# An antibody Fv against a bacterial anti-sigma factor antagonist

The site on this bacterial anti-sigma factor antagonist posed a mixed chemical problem. Its helices and loops displayed leucine, isoleucine and aromatic side chains among hydroxyl groups and charges of both signs. A binder had to cover the nonpolar surface without depriving the polar groups of partners. Every structure and binding effect described here was computed, not measured.

Target sequence: MKITIENGKETVINLSGQLDTLTSIDLEKEITPILQGEAQTVVLNGAELTYISSAGLRLLLTLQKGMKSKGGSFRLKNIQNEIMEILNITGFSHILTIE

Starting Fv: VH: EVQLVQSGAEVKKPGSSVKVSCKASGGTFSNYAFSWVRQAPGQGLEWMGVITNEITLINYAQKFQGRVTITADESTSTAYMELSSLRSEDTAVYYCARLDFWALFLLSWGQGTLVTVSS VL: NFMLTQPHSVSESPGKTVTISCTRSSGKRKLRYLQWYQQRPGSAPTTVIYEDKNRHSGVPDRFSGSIDSSSNSASLTISGLKTEDEADYYCQSLDFKHFIWVFGGGTKLTVL

In silico complex, binder last:
């Protein structure tokens, strides 16, 4: 899996490939400084995200709660249909802001 | 570690109903979902339905639609499965299984509840 | 809806390796989020593999799970077979569109 962070007016996290149990460790390392830093708007781009594990789902919740706690915002964009099905079935579509 | 404890074995007559309970301990009920699975003697595992606590999503296998009702009581951390219009072919061990809120697999199984339907 | 097909039974000698297959019926969707359960006689099922390849806590390293996308099938591989591995094994996945749980028919593993 490839993780690309674009810093600017919004911090954009681009995920490519599979967010499985192992690669979720890598994503956790990348999001920790974002949550501790000054970023106020975080957007996760899932255009190339093809799989999400339960560990990956927990990281989405960590992003949501962490950004909210510092007065910022977190949203997802370009989520593929198969990933959206998982977010719907787990109830995450009611918690997360998805475009 | 979460443990699931089910109600005891039951003997029922055809045409009656049975309600099996499944009490979870060691976690919060609001973060979990419950699935019900049965196993007739000498047969495989057969999914009956699922309830998720955060969305109140309830879904039943088509075979049981109209006869099964799955409910949950968050205050007692207990899920229930009720099967009505019992027939002899409903004789089985009934299992509950608990899902992590954001996990899509069965992590913990209850001990099973034998329901015997005989005249 | 799709079906999961398993061989009815498999057998192998202690110390050897066995593979139990689980094949998704035809369709456009790839098999994913596949679980394996072990059920010893008279006991409730226990999780061996979850989310395709992850071993559940306490499961020995000699148990492994894999997905083969080309055949749209999954495999449970048990190396160094022990007599205690004799059990029924079930695969399970989800129809995510309809939120339906799909179990394979089960495979009886005999260790001789």
């Amino acid at each position: 899996m490839k993780i690309t962070i674009e810093n600017g007016k919004e911090t954009v996290i681009n995920l490519s490939g599979q967010l499985d149990t192992l690669t979720s460790i890598d994503l956790e390392k990348e999001i920790t400084p974002i949550l501790q830093g000054e970023a106020q708007t975080v957007v996760l781009n899932g255009a190339e995200l093809t799989y999400i594990s339960s560990a990956g789902l927990r990281l989405l919740l960590t992003l949501q709660k962490g950004m909210k706690s510092k007065g910022g915002s977190f949203r997802l964009k370009n989520i593929q249909n198969e990933i959206m099905e998982i977010l719907n079935i787990t109830g995450f579509s009611h918690i997360l802001t998805i475009e | 570690e979460v443990q699931l404890v089910q109600s005891g074995a039951e003997v029922k007559k055809p045409g009656s109903s049975v309600k099996v309970s499944c009490k979870a301990s060691g976690g919060t009920f609001s973060n979990y979902a419950f699935s019900w699975v049965r196993q007739a003697p000498g047969q495989g595992l057969e999914w009956m339905g699922v309830i998720t606590n955060e969305i109140t999503l309830i879904n039943y296998a088509q075979k049981f639609q109209g006869r099964v009702t799955i409910t949950a009581d968050e205050s007692t951390s207990t899920a229930y499965m009720e099967l009505s219009s019992l027939r002899s072919e409903d004789t089985a061990v009934y299992y509950c299984a608990r899902l992590d809120f954001w996990a899509l697999f069965l992590l913990s199984w209850g001990q099973g509840t034998l329901v015997t339907v005989s005249s | 809806n799709f079906m999961l097909t398993q061989p009815h039974s498999v057998s192998e000698s202690p110390g050897k390796t066995v593979t139990i297959s689980c094949t998704r019926s035809s369709g456009k969707r790839k098999l994913r989020y596949l679980q394996w359960y072990q059920q010893r006689p008279g006991s409730a099922p226990t999780t061996v593999i979850y989310e395709d390849k992850n071993r559940h806590s306490g499961v020995p390293d000699r148990f492994s799970g894999s997905i083969d996308s080309s055949s749209n099938s999954a495999s449970l591989t048990i190396s160094g077979l022990k007599t205690e591995d004799e059990a029924d094994y079930y695969c399970q996945s989800l129809d995510f569109k309809h939120f339906i749980w799909v179990f394979g028919g089960g495979t009886k593993l005999t260790v001789l």

Binder residues carry H: or L: for the heavy or light chain, and target residues have no prefix. Numbering is sequential along each chain and follows no antibody scheme. Each candidate was compared with the parent sequence, the best design up to that point.

## CDR-H3 and the light chain's polar contacts

The first candidate, H:W102S + L:R29I, was a far poorer predicted binder. In CDR-H3, the indole of H:W102 had rested against S54, L57, R58, L61 and F92, whereas serine only grazed T21, S53 and S54. In CDR-L1, isoleucine removed the salt bridge from L:R29 to E85. The Fv shifted, and L:K30 took over that bridge while L:R32 left E82. Either swap could have caused the decline.

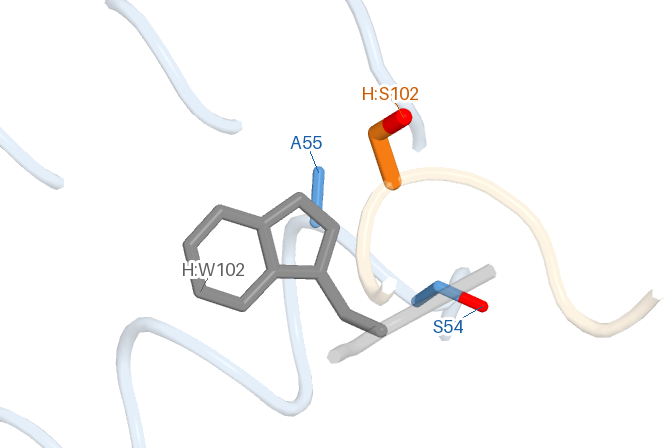
H:W102S near S54 and A55, with the old binder laid onto the new pose; close-ups show the old side chain in gray, the new in orange and target residues in blue. Each close-up shows one of several predicted models, with close polar atoms joined by dashes; some don't hold up in repeat predictions, and the text doesn't count them.

With L:E51D + L:K53E, predicted binding was greatly reduced. In CDR-L2, L:E51 had lain against S54 and hydrogen-bonded to it, and L:K53 had formed a salt bridge with D20. The candidate could not be placed reliably on the target. Aspartate may have fallen short of S54, or the new glutamate may have repelled D20.

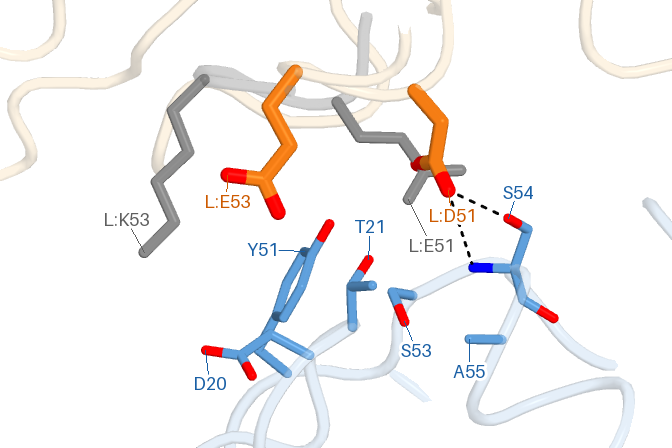
L:E51D + L:K53E beside D20, T21, Y51 and S53 to A55.

H:A103Y + L:E51H was much less likely to bind, by the model. H:A103 had made no lasting contact, and no trustworthy complex emerged to show where tyrosine would sit. Crowding by the ring and loss of the glutamate's bond to S54 were both plausible causes.

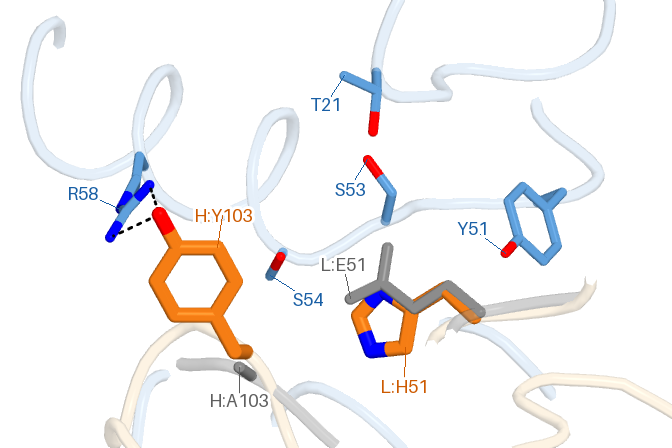
H:A103Y + L:E51H with T21, Y51, S53, S54 and R58.

The CDR-L1 pair L:R29I + L:Y33D gave a much poorer predicted binder. L:Y33 had covered Y51, I52 and I86 while hydrogen-bonding to the I52 backbone. The new binding geometry was uncertain, but a short carboxylate seemed ill suited to that largely nonpolar patch, and the arginine that paired with E85 was also gone.

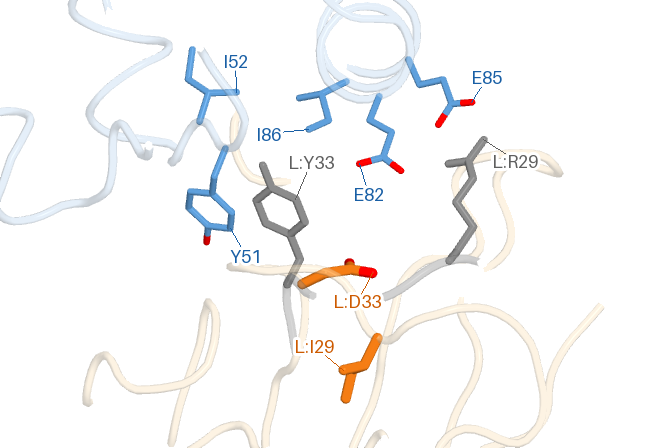
L:R29I + L:Y33D laid onto the earlier pose, near Y51, I52, E82, E85 and I86.

L:Y33Q + L:F99L left predicted binding about unchanged and was not carried forward. Glutamine gave up I52 and I86 but lay against Y51 and hydrogen-bonded to it. In CDR-L3, leucine kept the phenylalanine's contact with I89, while in CDR-L1, L:R32 traded E82 for a hydrogen bond to Q18. In this combination, neither ring appeared essential.

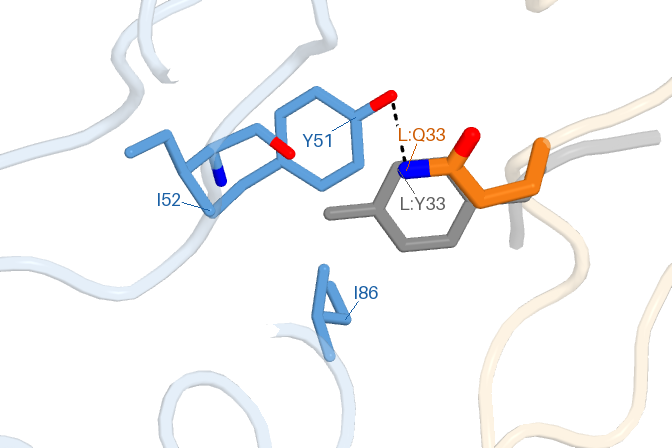
L:Y33Q beside Y51, I52 and I86.

L:R29I alone reduced predicted binding sharply. With the salt bridge to E85 removed, the model found no convincing way to dock the Fv, suggesting that this charge pair helped to orient it. The swap was enough to account for the outcomes of both earlier candidates that contained it, so the separate effects of H:W102S and L:Y33D remained unknown.

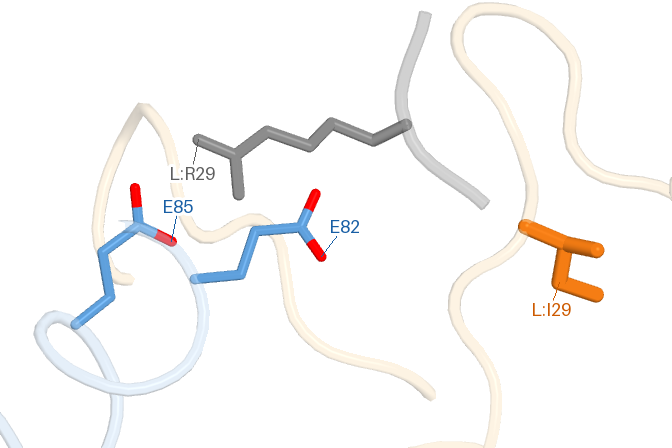
L:R29I laid onto the earlier pose, near E82 and E85.

## Around the loop from Y51 to S53

H:T52S + H:L104Y was about as likely to bind as the parent sequence, by the model, and was not retained. Neither threonine nor serine at H:52 engaged the target steadily. Tyrosine preserved the leucine's contacts with I86 and T90, reached L57 and hydrogen-bonded to the I52 backbone. There was evidently room for a ring, although the added contacts brought no net gain.

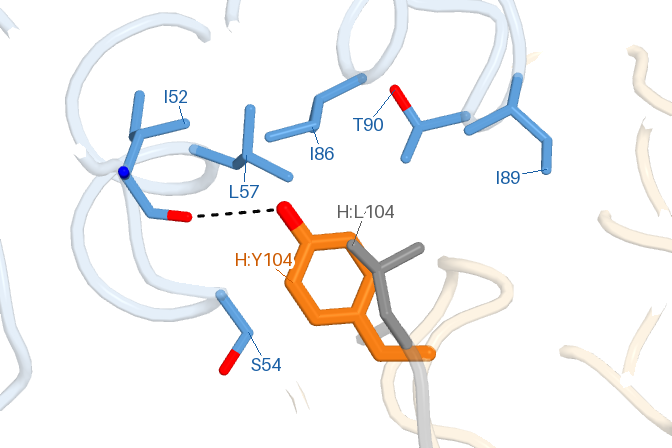
H:L104Y among I52, S54, L57, I86, I89 and T90.

Predicted binding fell steeply with H:L57I + L:E51Y. H:L57, in CDR-H2, had only brushed I89, and the new contacts could not be assigned with confidence. Aspartate, histidine and tyrosine at L:51 had now each accompanied a large loss. This implied that the reach and carboxylate of glutamate suited S54, although none of those swaps was tested alone.

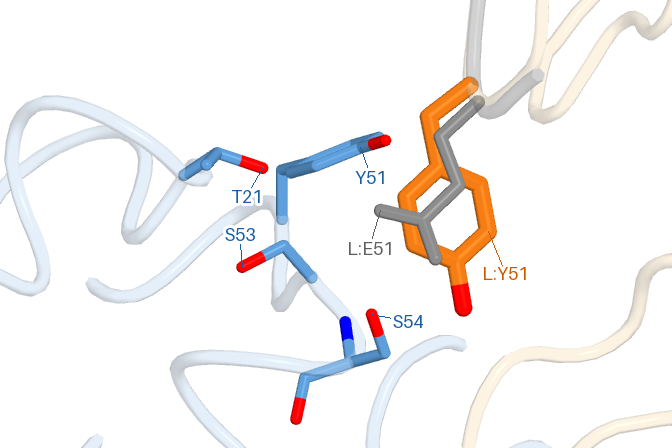
L:E51Y laid onto the earlier pose, near T21, Y51, S53 and S54.

The single swap L:Y33K produced a far poorer predicted binder, with no dependable binding geometry. It removed the ring that had covered Y51, I52 and I86. Since neutral glutamine had been tolerated alongside L:F99L, the likelier difficulty was placing a charge against this patch.

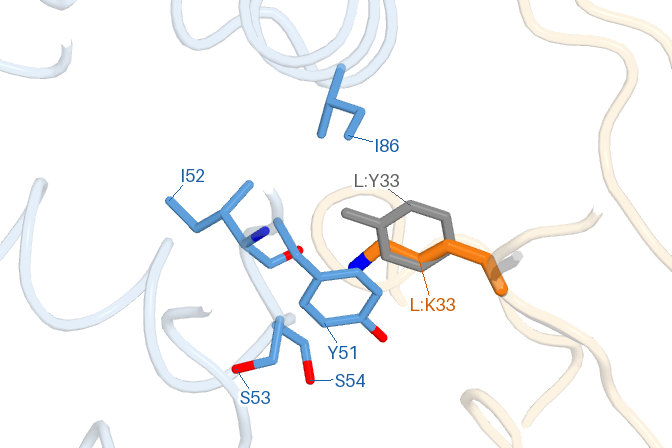
L:Y33K laid onto the earlier pose, near Y51 to S54 and I86.

## The heavy-chain loops and CDR-L3

H:W102Y + L:R29I was far less likely to bind, by the model. It altered the large aromatic contact around L57 and F92 and removed the bridge to E85, leaving no reliable complex to inspect. Because L:R29I alone had caused a large loss, the result said little about tyrosine.

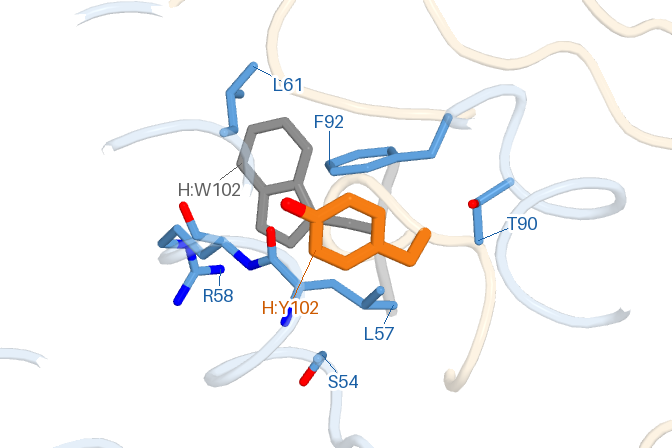
H:W102Y with S54, L57, R58, L61, T90 and F92.

H:L57F + H:W102Y improved predicted binding and became the parent sequence. Tyrosine held the tryptophan's contacts with S54, L57, R58 and F92 but released L61, while H:F57 lightly touched I89 and H94. The Fv settled differently, bringing H:F101 onto L61, L:L94 onto I89 and L:F99 onto N88. The smaller ring at H:102 may have let neighboring loops approach, but the two swaps could not be credited separately.

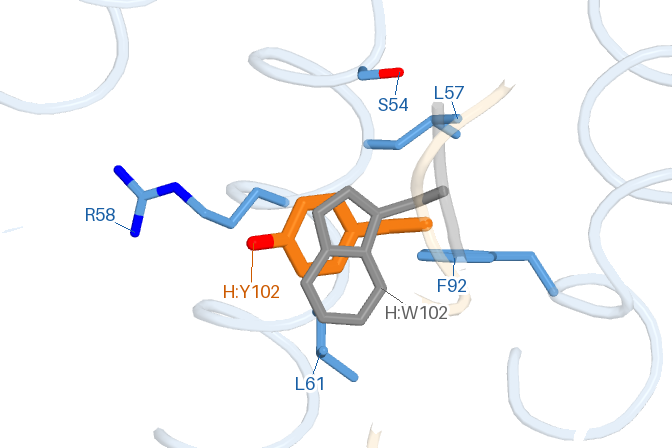
H:W102Y with S54, L57, R58, L61 and F92.

Adding L:I100D in CDR-L3 gave a better predicted binder, which became the parent sequence in turn. Aspartate, like isoleucine, made only glancing contact with I89. The contacts changed instead in the heavy chain, where H:F57 now pressed against T90 and G91. The benefit was therefore probably indirect, perhaps an adjustment of adjacent loops that seated the ring more closely.

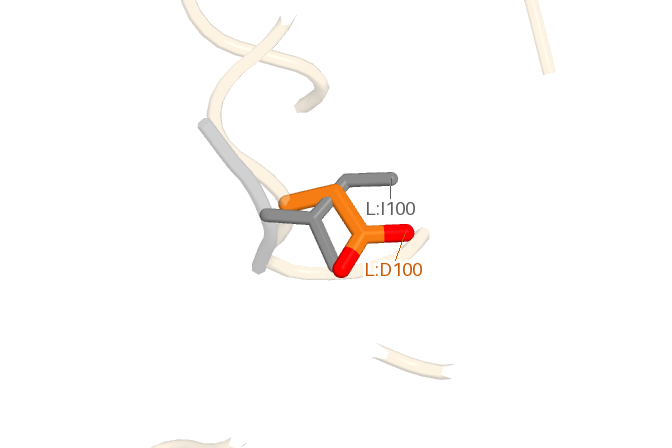
L:I100D, with no target residue close enough to be drawn.

H:F101I + H:L104I was more likely to bind, by the model, and both swaps were carried forward. In the parent sequence, H:F101 no longer held a steady contact, and isoleucine restored packing against L61. At H:104, isoleucine lost I86 and merely skimmed T90. A good aliphatic fit to L61 may have outweighed that loss, though neither swap was isolated.

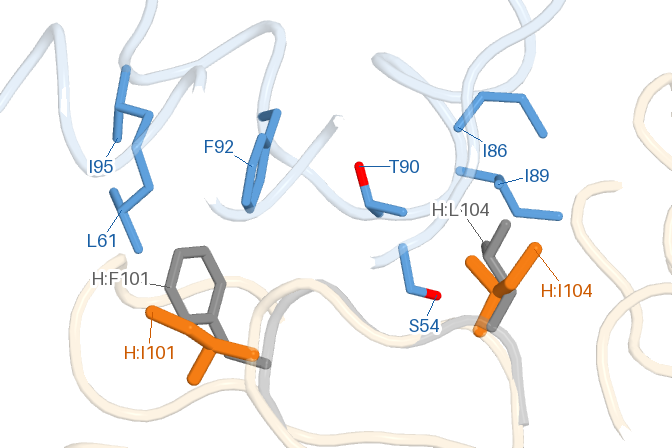
H:F101I + H:L104I among S54, L61, I86, I89, T90, F92 and I95.

## The surfaces around I86 and S54

With H:L99G + L:F96Y, predicted binding was reduced. H:99 had no stable target contact before or after, and either ring at L:96 lay across E85, I86 and I89. Elsewhere, H:I101 lost L61 and L:R32 lost E82, although H:E54 gained L61, H:D100 gained S54 and H:Y102 gained T90. Glycine may have loosened CDR-H3, or the tyrosine hydroxyl may have been costly to bury.

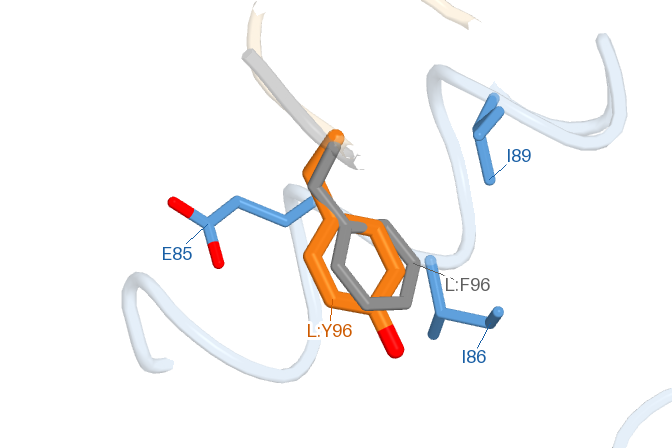
L:F96Y against E85, I86 and I89.

H:A103Q + L:F96Y was a poorer predicted binder. Glutamine made fuller contact with S54 than alanine had, and tyrosine again kept the phenylalanine's partners. L:Y33 gained packing against I52, while the salt bridge from L:R32 moved from E85 to E82. These contacts did not clearly explain the decline, but the recurrence of L:F96Y cast suspicion on its hydroxyl.

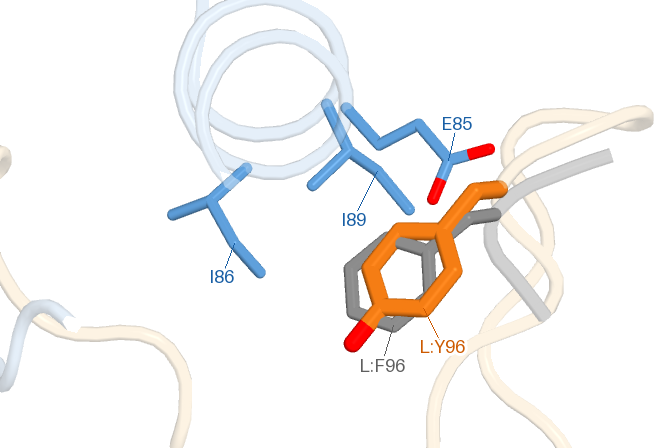
L:F96Y beside E85, I86 and I89.

L:Y33N made the Fv less likely to bind, by the model. Tyrosine had packed against Y51 and I86 and hydrogen-bonded to the I52 backbone, whereas asparagine scarcely reached Y51 and I86 and lost the bond. One methylene shorter than the glutamate tolerated in an earlier background, it was probably too short for the gap.

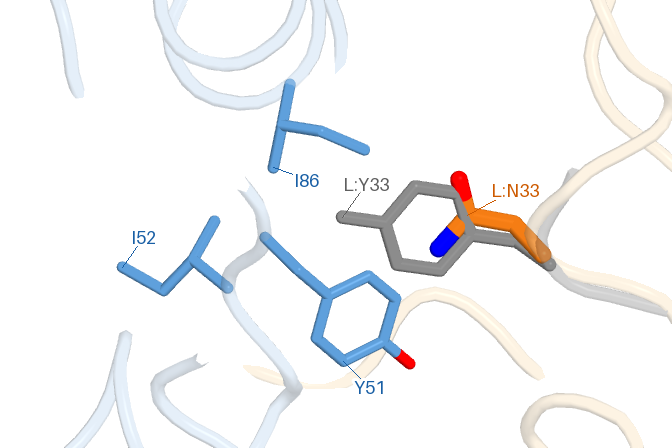
L:Y33N near Y51, I52 and I86.

After H:A103Q + L:H56L, predicted binding was essentially unchanged, and the parent sequence was kept. Glutamine, like alanine, only brushed S54, and neither residue at L:56 in CDR-L2 made a steady contact. The apparent tolerance of H:A103Q strengthened the inference that L:F96Y had been the liability when the two were paired.

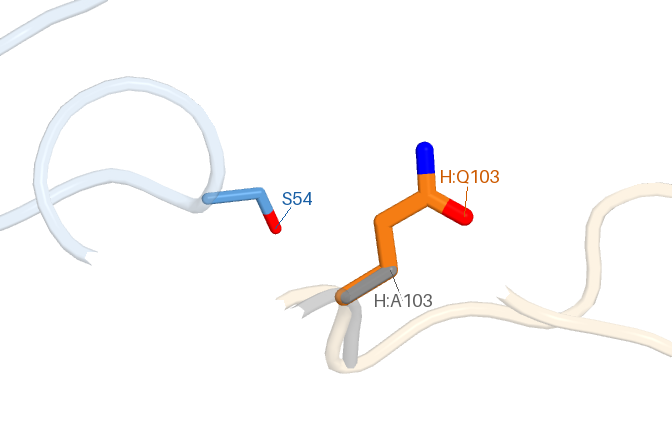
H:A103Q beside S54.

## The interface as a whole

The best design carried H:L57F + H:F101I + H:W102Y + H:L104I + L:I100D. It was a far better predicted binder than the starting Fv, and its interface was modelled with confidence.

Final Fv: VH: EVQLVQSGAEVKKPGSSVKVSCKASGGTFSNYAFSWVRQAPGQGLEWMGVITNEITFINYAQKFQGRVTITADESTSTAYMELSSLRSEDTAVYYCARLDIYAIFLLSWGQGTLVTVSS VL: NFMLTQPHSVSESPGKTVTISCTRSSGKRKLRYLQWYQQRPGSAPTTVIYEDKNRHSGVPDRFSGSIDSSSNSASLTISGLKTEDEADYYCQSLDFKHFDWVFGGGTKLTVL

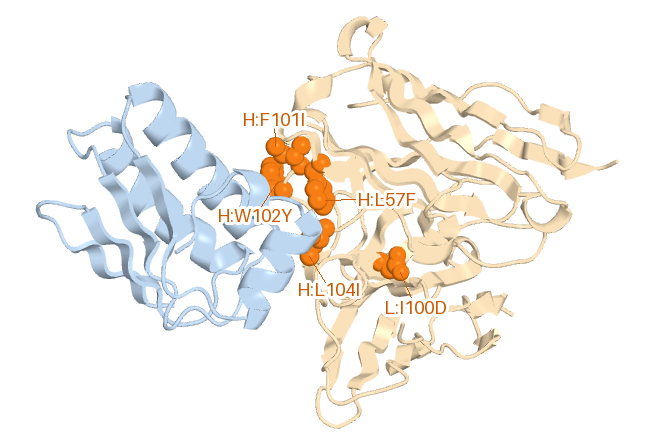
The whole final complex, with the target in pale blue, the binder in pale orange and side chains that differ from the start as orange spheres.

The predictions favored aromatic and aliphatic side chains over the target's nonpolar surface. In the heavy chain, this meant tyrosine at H:102 against S54, L57, R58 and F92, isoleucine at H:101 against L61, and phenylalanine at H:57 across I89 to G91 and H94, though each arrived in a paired swap. In CDR-L3, it meant phenylalanine at L:96 over E85, I86 and I89, with hydrophobic residues at L:94 and L:99 also covering I89. Aspartate was preferred to isoleucine at L:100 despite hardly meeting the target, and H:104 accepted several bulky side chains.

Around this surface, the model favored polar partners with sufficient reach: arginine at L:29 for E85, supported by L:K30 and L:R32 at the acidic E82 and E85 pair, and glutamate at L:51 for S54. L:33 called for a long, neutral hydrogen-bonding residue such as tyrosine. The predictions argued directly against isoleucine at L:29 and lysine or asparagine at L:33, and more tentatively against replacing L:E51 or adding a hydroxyl to L:F96.